The starting design is a 116-residue nanobody modelled against the UPF0250 protein ARC20_12180. Every structure and binding verdict here comes from computation, not from experiment.

Target sequence: MEIKSDNPDHGFQFPGTFELSAMGTADKGLETELPRLLTDSGVEVLEERISWRHSSNGKYVSVRIGFRAESREQYDAAHAALRDHPEVKWTL

Starting design: EVQLVESGGGLVQPGRSLTLSCAASGFTLGINVPGWYRQAPGKQRELVAAIIGRIRLYADSVKGRFTISRDNAKNSIYLQMNSLRPEDTALYYCAAYDAIEGETYWGQGTQVTVSS

Numbering runs sequentially along each chain, with no antibody scheme. The binder's Val33 (CDR1) and Ile52 (CDR2) rest on a helical stretch of the target bearing Thr32, Pro35 and Arg36, where binder Tyr97 (CDR3) hydrogen-bonds to Glu33. Binder Ile55 and Leu57, both in CDR2, cover the target's Val45, Glu47 and strand residues Ile50 and Trp52, while framework Leu47 spans target Thr32 and Trp52.

Every replacement is in the binder. Each variant is built on and compared with the reference, the best design so far.

What does Arg56→Pro do in CDR2, where the arginine only grazes target Glu47?

Result: Predicted affinity decreases, and the starting design remains the reference. The variant has no reliable modelled position on the target, perhaps because proline restricts the backbone between Ile55 and Leu57.

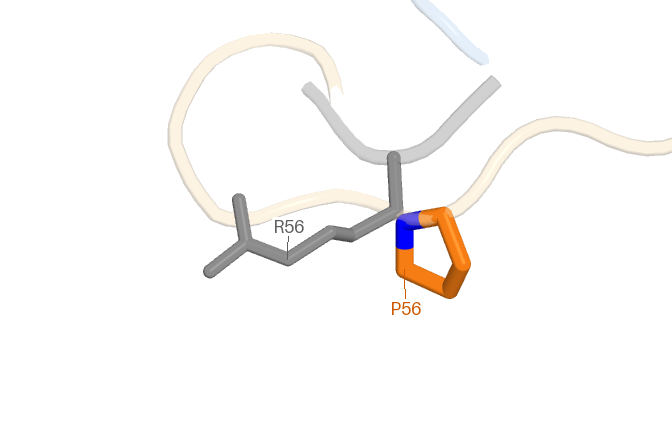
Arg56→Pro, with the old side chain gray and the new one orange; target residues, blue in close-ups, are too distant to be drawn here. These views use one predicted model apiece and draw its polar contacts as dashes; the text goes by what most predictions agree on, which may be fewer bonds.

How does Ala99→Asp fare in CDR3, where the alanine lightly brushes target Arg36?

Result: It is predicted to be harmless but no improvement, and is not kept. The aspartate lies against Arg36 and forms a salt bridge, but also sits near target Asp40. Attraction and repulsion may cancel.

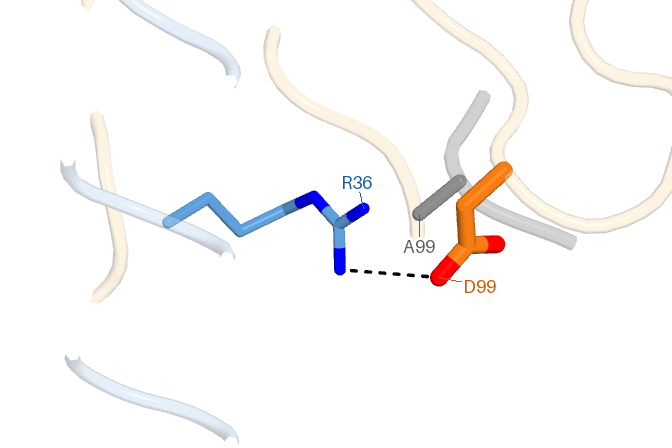
Ala99→Asp beside target Arg36.

Binder Leu57 lies against target Ile50 and Trp52. What follows from Leu57→Phe?

Result: The variant is expected to be a weaker binder, so leucine stays. Its placement is uncertain, but a rigid ring may fit this hydrophobic patch less well than leucine's smaller, branched chain.

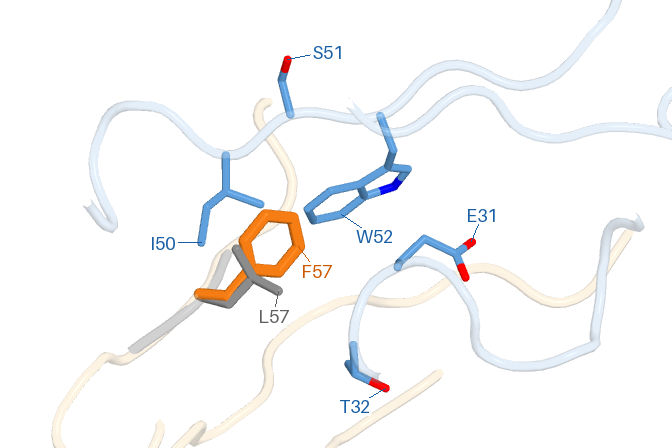
Leu57→Phe laid onto the reference pose, with target residues including Ile50 and Trp52.

What about Ala50→His, at a CDR2 position just within reach of target Thr32?

Result: This replacement is predicted to be harmful and is dropped. No dependable complex emerges; there may be too little room for histidine's ring.

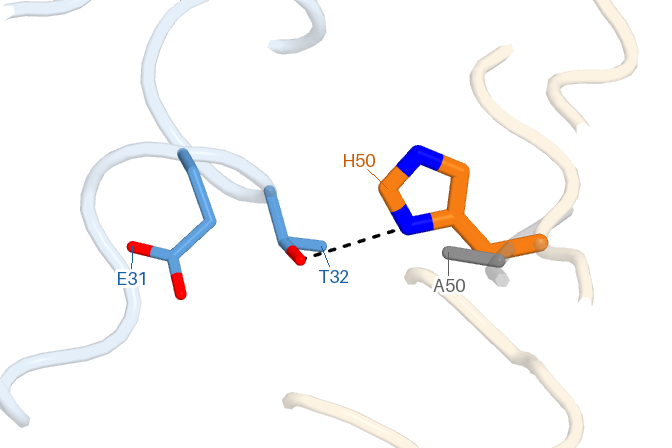
Ala50→His with target Glu31 and Thr32.

Binder Arg54, in CDR2, makes only glancing contact with target Glu47. How does Arg54→Leu compare?

Result: Predicted affinity is essentially unchanged, and the reference stands. Leucine also just skims Glu47, while binder Ala59 gains contact with target Trp52. The charge at position 54 seems to contribute little.

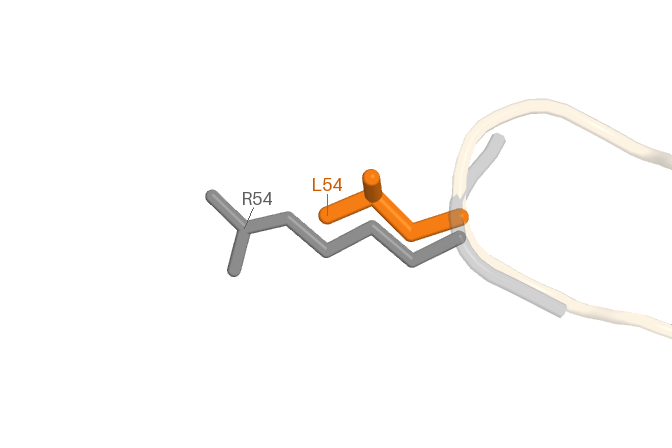
Arg54→Leu, with no target residue near enough to be drawn.

What happens with Ile52→Gln, where the isoleucine sits against target Thr32, Pro35 and Arg36?

Result: A weaker binder is expected, and isoleucine is retained. The new contacts cannot be assigned with confidence. A polar amide plausibly matches the proline ring and nearby side-chain carbons less well.

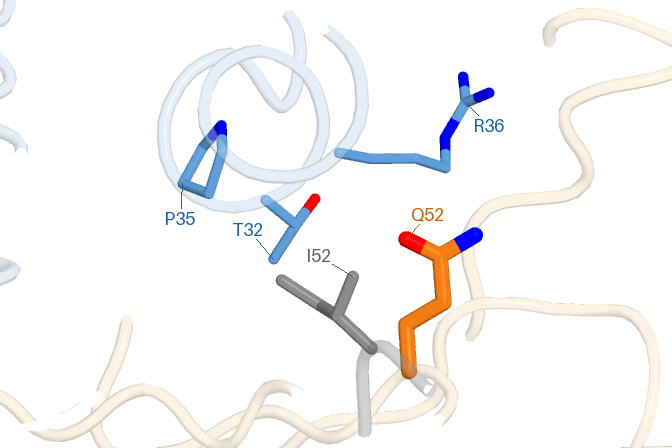
Ile52→Gln facing target Thr32, Pro35 and Arg36.

Leu57→Lys puts a positive charge where leucine meets target Ile50 and Trp52. What is the effect?

Result: Predicted affinity decreases, leaving the reference as it is. No clear binding arrangement is found, possibly because lysine's charged tip is costly to bury against nonpolar residues.

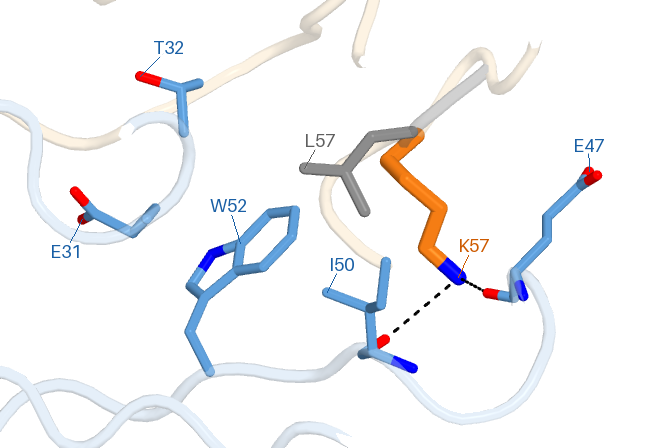
Leu57→Lys among target Glu31, Thr32, Glu47, Ile50 and Trp52.

How does Leu57→Arg do at the same contact with target Ile50 and Trp52?

Result: It is predicted to be harmful and is set aside, again without a trustworthy pose. Together with phenylalanine and lysine, it suggests that both leucine's shape and its nonpolar character matter.

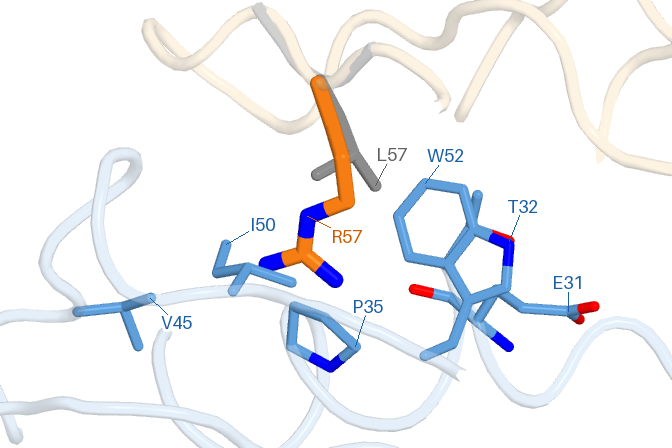
Leu57→Arg laid onto the reference pose, with target residues including Pro35, Ile50 and Trp52.

Binder Ile55 nestles against target Val45, Glu47 and Ile50. What does Ile55→Tyr bring?

Result: The variant is expected to be a weaker binder and is not kept. Its position on the target is unresolved; tyrosine may be too bulky for the space isoleucine fills.

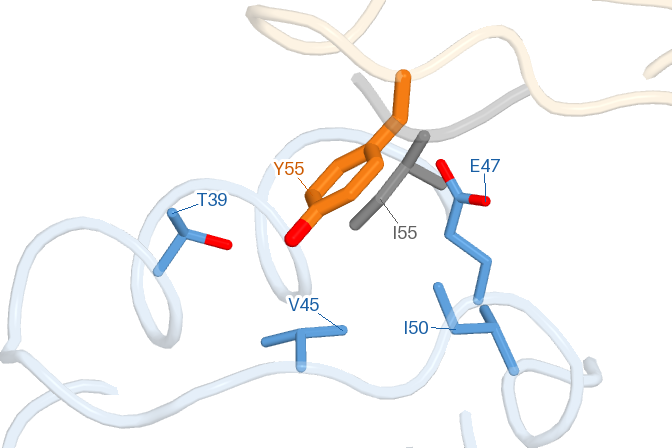
Ile55→Tyr with target Thr39, Val45, Glu47 and Ile50.

What does Val33→Gln do in CDR1, where valine leans on target Thr32 and Arg36?

Result: Predicted affinity increases, and this variant becomes the reference. Glutamine makes only light contact with target Thr32, Glu33 and Arg36, so the contacts do not explain the gain. An amide may simply suit these polar neighbours.

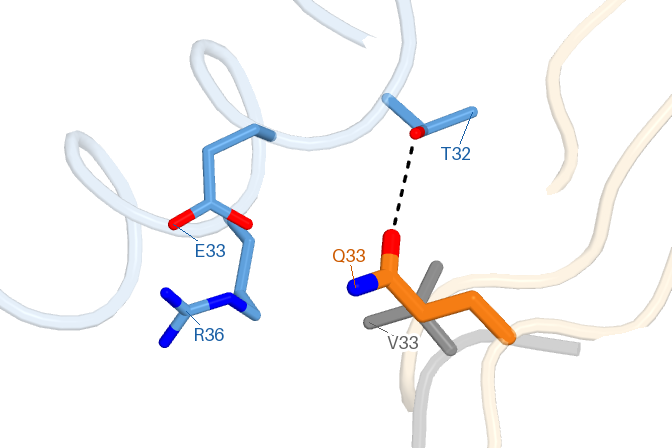
Val33→Gln beside target Thr32, Glu33 and Arg36.

With Gln33 in place, binder Arg56 has a backbone hydrogen bond to target Glu47. How does Arg56→Pro fare in this setting?

Result: Predicted affinity decreases sharply, and arginine stays. The complex cannot be modelled reliably. Proline has no backbone NH and limits the chain's shape, so distortion of CDR2 could account for its effect in both settings.

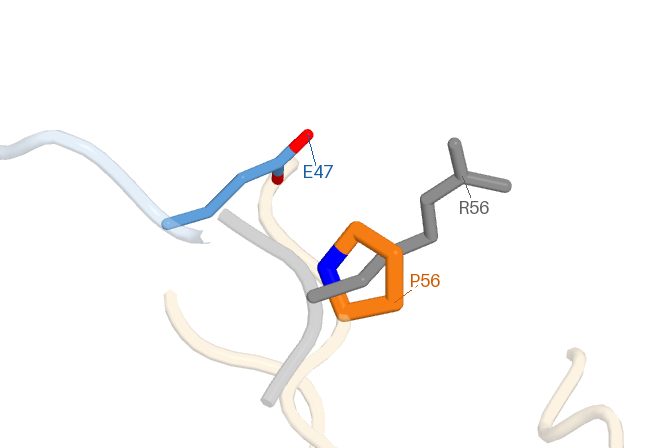
Arg56→Pro near target Glu47.

What comes of Ile52→Glu, given that the isoleucine now rests on target Thr32 and Arg36?

Result: A much weaker binder is expected, and the reference holds. No convincing pose appears, despite the chance of pairing with Arg36. The site probably wants nonpolar packing, and target Glu33 may repel the added charge.

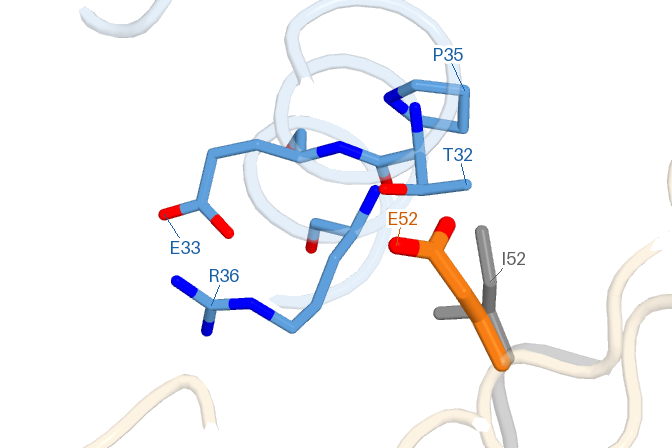
Ile52→Glu laid onto the reference pose, with target Thr32, Glu33, Pro35 and Arg36.

In the reference, binder Ile55 contacts target Val45 and Glu47. What about Ile55→Asp?

Result: This is predicted to be very harmful and is discarded. The variant's contacts are uncertain, but aspartate would likely give up hydrophobic contact with Val45 and put a like charge beside Glu47.

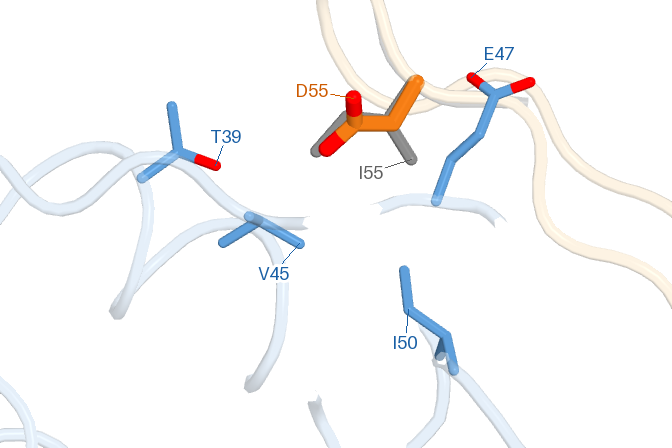
Ile55→Asp laid onto the reference pose, with target Thr39, Val45, Glu47 and Ile50.

How does Tyr58→Ile perform in CDR2, where the tyrosine scarcely reaches target Trp52?

Result: The replacement is predicted to be helpful and joins Gln33 in the reference. Isoleucine only brushes target Ile50 and Trp52, which leaves the gain unexplained by direct contact. An effect on how CDR2 sits is possible.

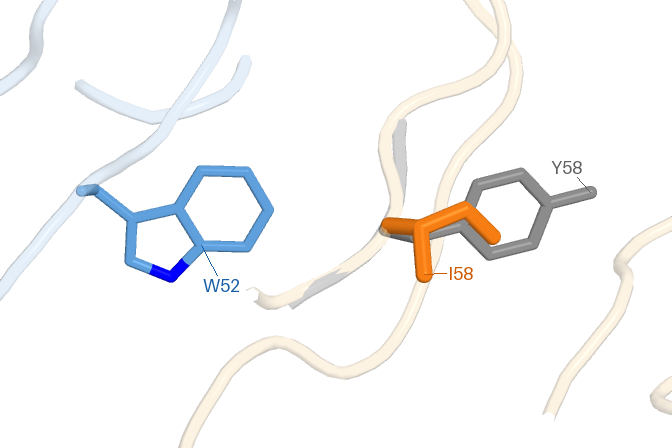
Tyr58→Ile near target Trp52.

Binder Leu57 now touches target Thr32 and Pro35 as well as Ile50 and Trp52. What does Leu57→Asn do?

Result: Predicted affinity decreases greatly, so leucine is kept. No reliable placement is obtained. Asparagine is close to leucine in size but polar, which points to lost hydrophobic contact as the likely cause.

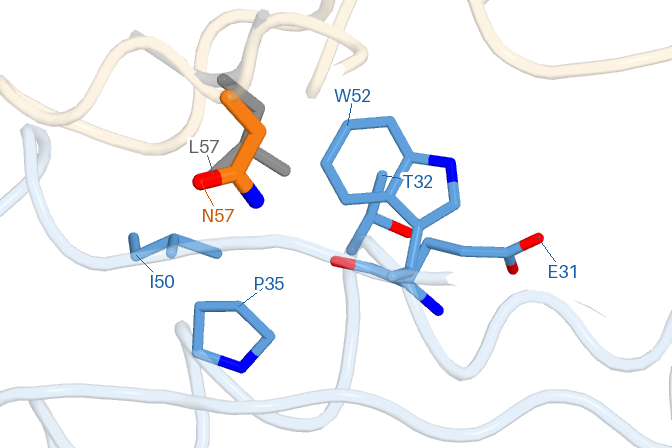
Leu57→Asn laid onto the reference pose, with target Glu31, Thr32, Pro35, Ile50 and Trp52.

What is the effect of Thr104→Gln, at a CDR3 position with no consistent target contact?

Result: The variant is expected to be a stronger binder and becomes the reference. Gln104 lies against target Lys28, probably thanks to its longer reach. Binder Gln33 also settles onto target Thr32 and Arg36 and hydrogen-bonds to Glu33. Meanwhile, binder Leu57 and Ala59 lose their contacts with target Thr32 and Trp52 respectively, and binder Lys63 loses a hydrogen bond to the backbone of target Ile50. The gain may therefore reflect a wider adjustment of the interface.

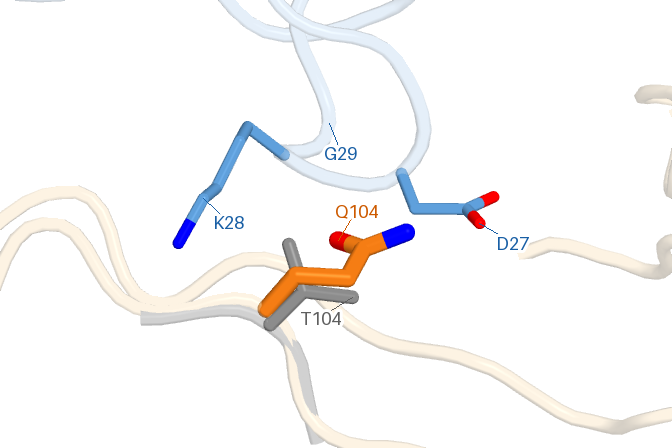
Thr104→Gln, with the old binder laid onto the new pose beside target Asp27, Lys28 and Gly29.

How does Ile52→Phe compare, where the isoleucine covers target Thr32, Pro35 and Arg36?

Result: Predicted affinity decreases, and isoleucine stays. Phenylalanine keeps Thr32 and Arg36 but loses Pro35, and binder Ile55 no longer lies against target Val45 and Glu47. The larger ring may push this part of CDR2 away.

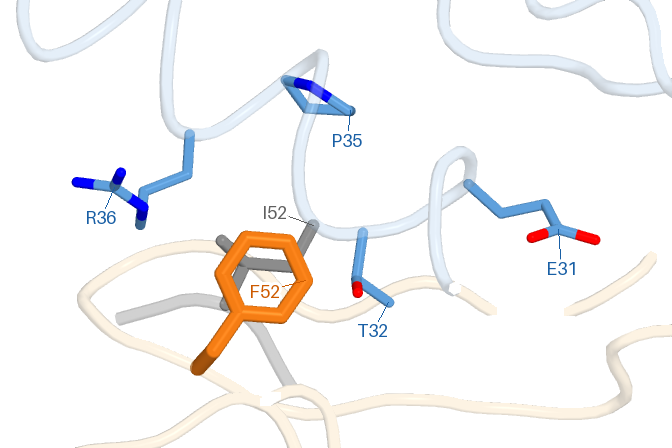
Ile52→Phe with target Glu31, Thr32, Pro35 and Arg36.

The best design overall carries Val33→Gln + Tyr58→Ile + Thr104→Gln. It is expected to be a much stronger binder than the starting design, and its interface is modelled with confidence.

Final design: EVQLVESGGGLVQPGRSLTLSCAASGFTLGINQPGWYRQAPGKQRELVAAIIGRIRLIADSVKGRFTISRDNAKNSIYLQMNSLRPEDTALYYCAAYDAIEGEQYWGQGTQVTVSS

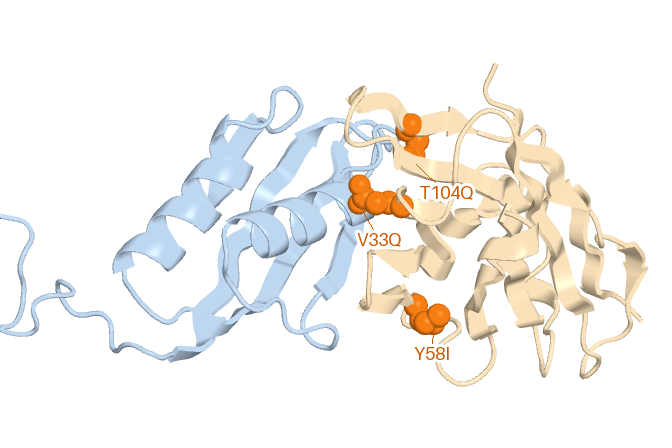
The whole final complex, with the target pale blue, the binder pale orange and side chains that differ from the start as orange spheres.

What does this target want from a binder? The predictions favor medium-sized, branched, nonpolar side chains in CDR2: Ile52 on target Thr32, Pro35 and Arg36, Ile55 on target Val45 and Glu47, and Leu57 on target Ile50 and Trp52. They also favor glutamine at binder position 33, hydrogen-bonding to target Thr32 and Glu33, glutamine at 104, reaching target Lys28, and, for less clear reasons, isoleucine over tyrosine at 58.

Untested positions complete the modelled interface. Binder Tyr97 meets target Lys28, Gly29 and Glu33. In the framework, Leu47 covers target Glu31 and Trp52, Gln44 meets target His54 and Gly58, and Arg45 and Trp106 engage target Asp27 through a salt bridge and packing respectively.

Leucine at binder position 54 and aspartate at 99 make little computed difference. The predictions argue against aromatic or charged residues at 52, 55 and 57, polar amides at 52 and 57, histidine in place of the small Ala50, and proline at 56.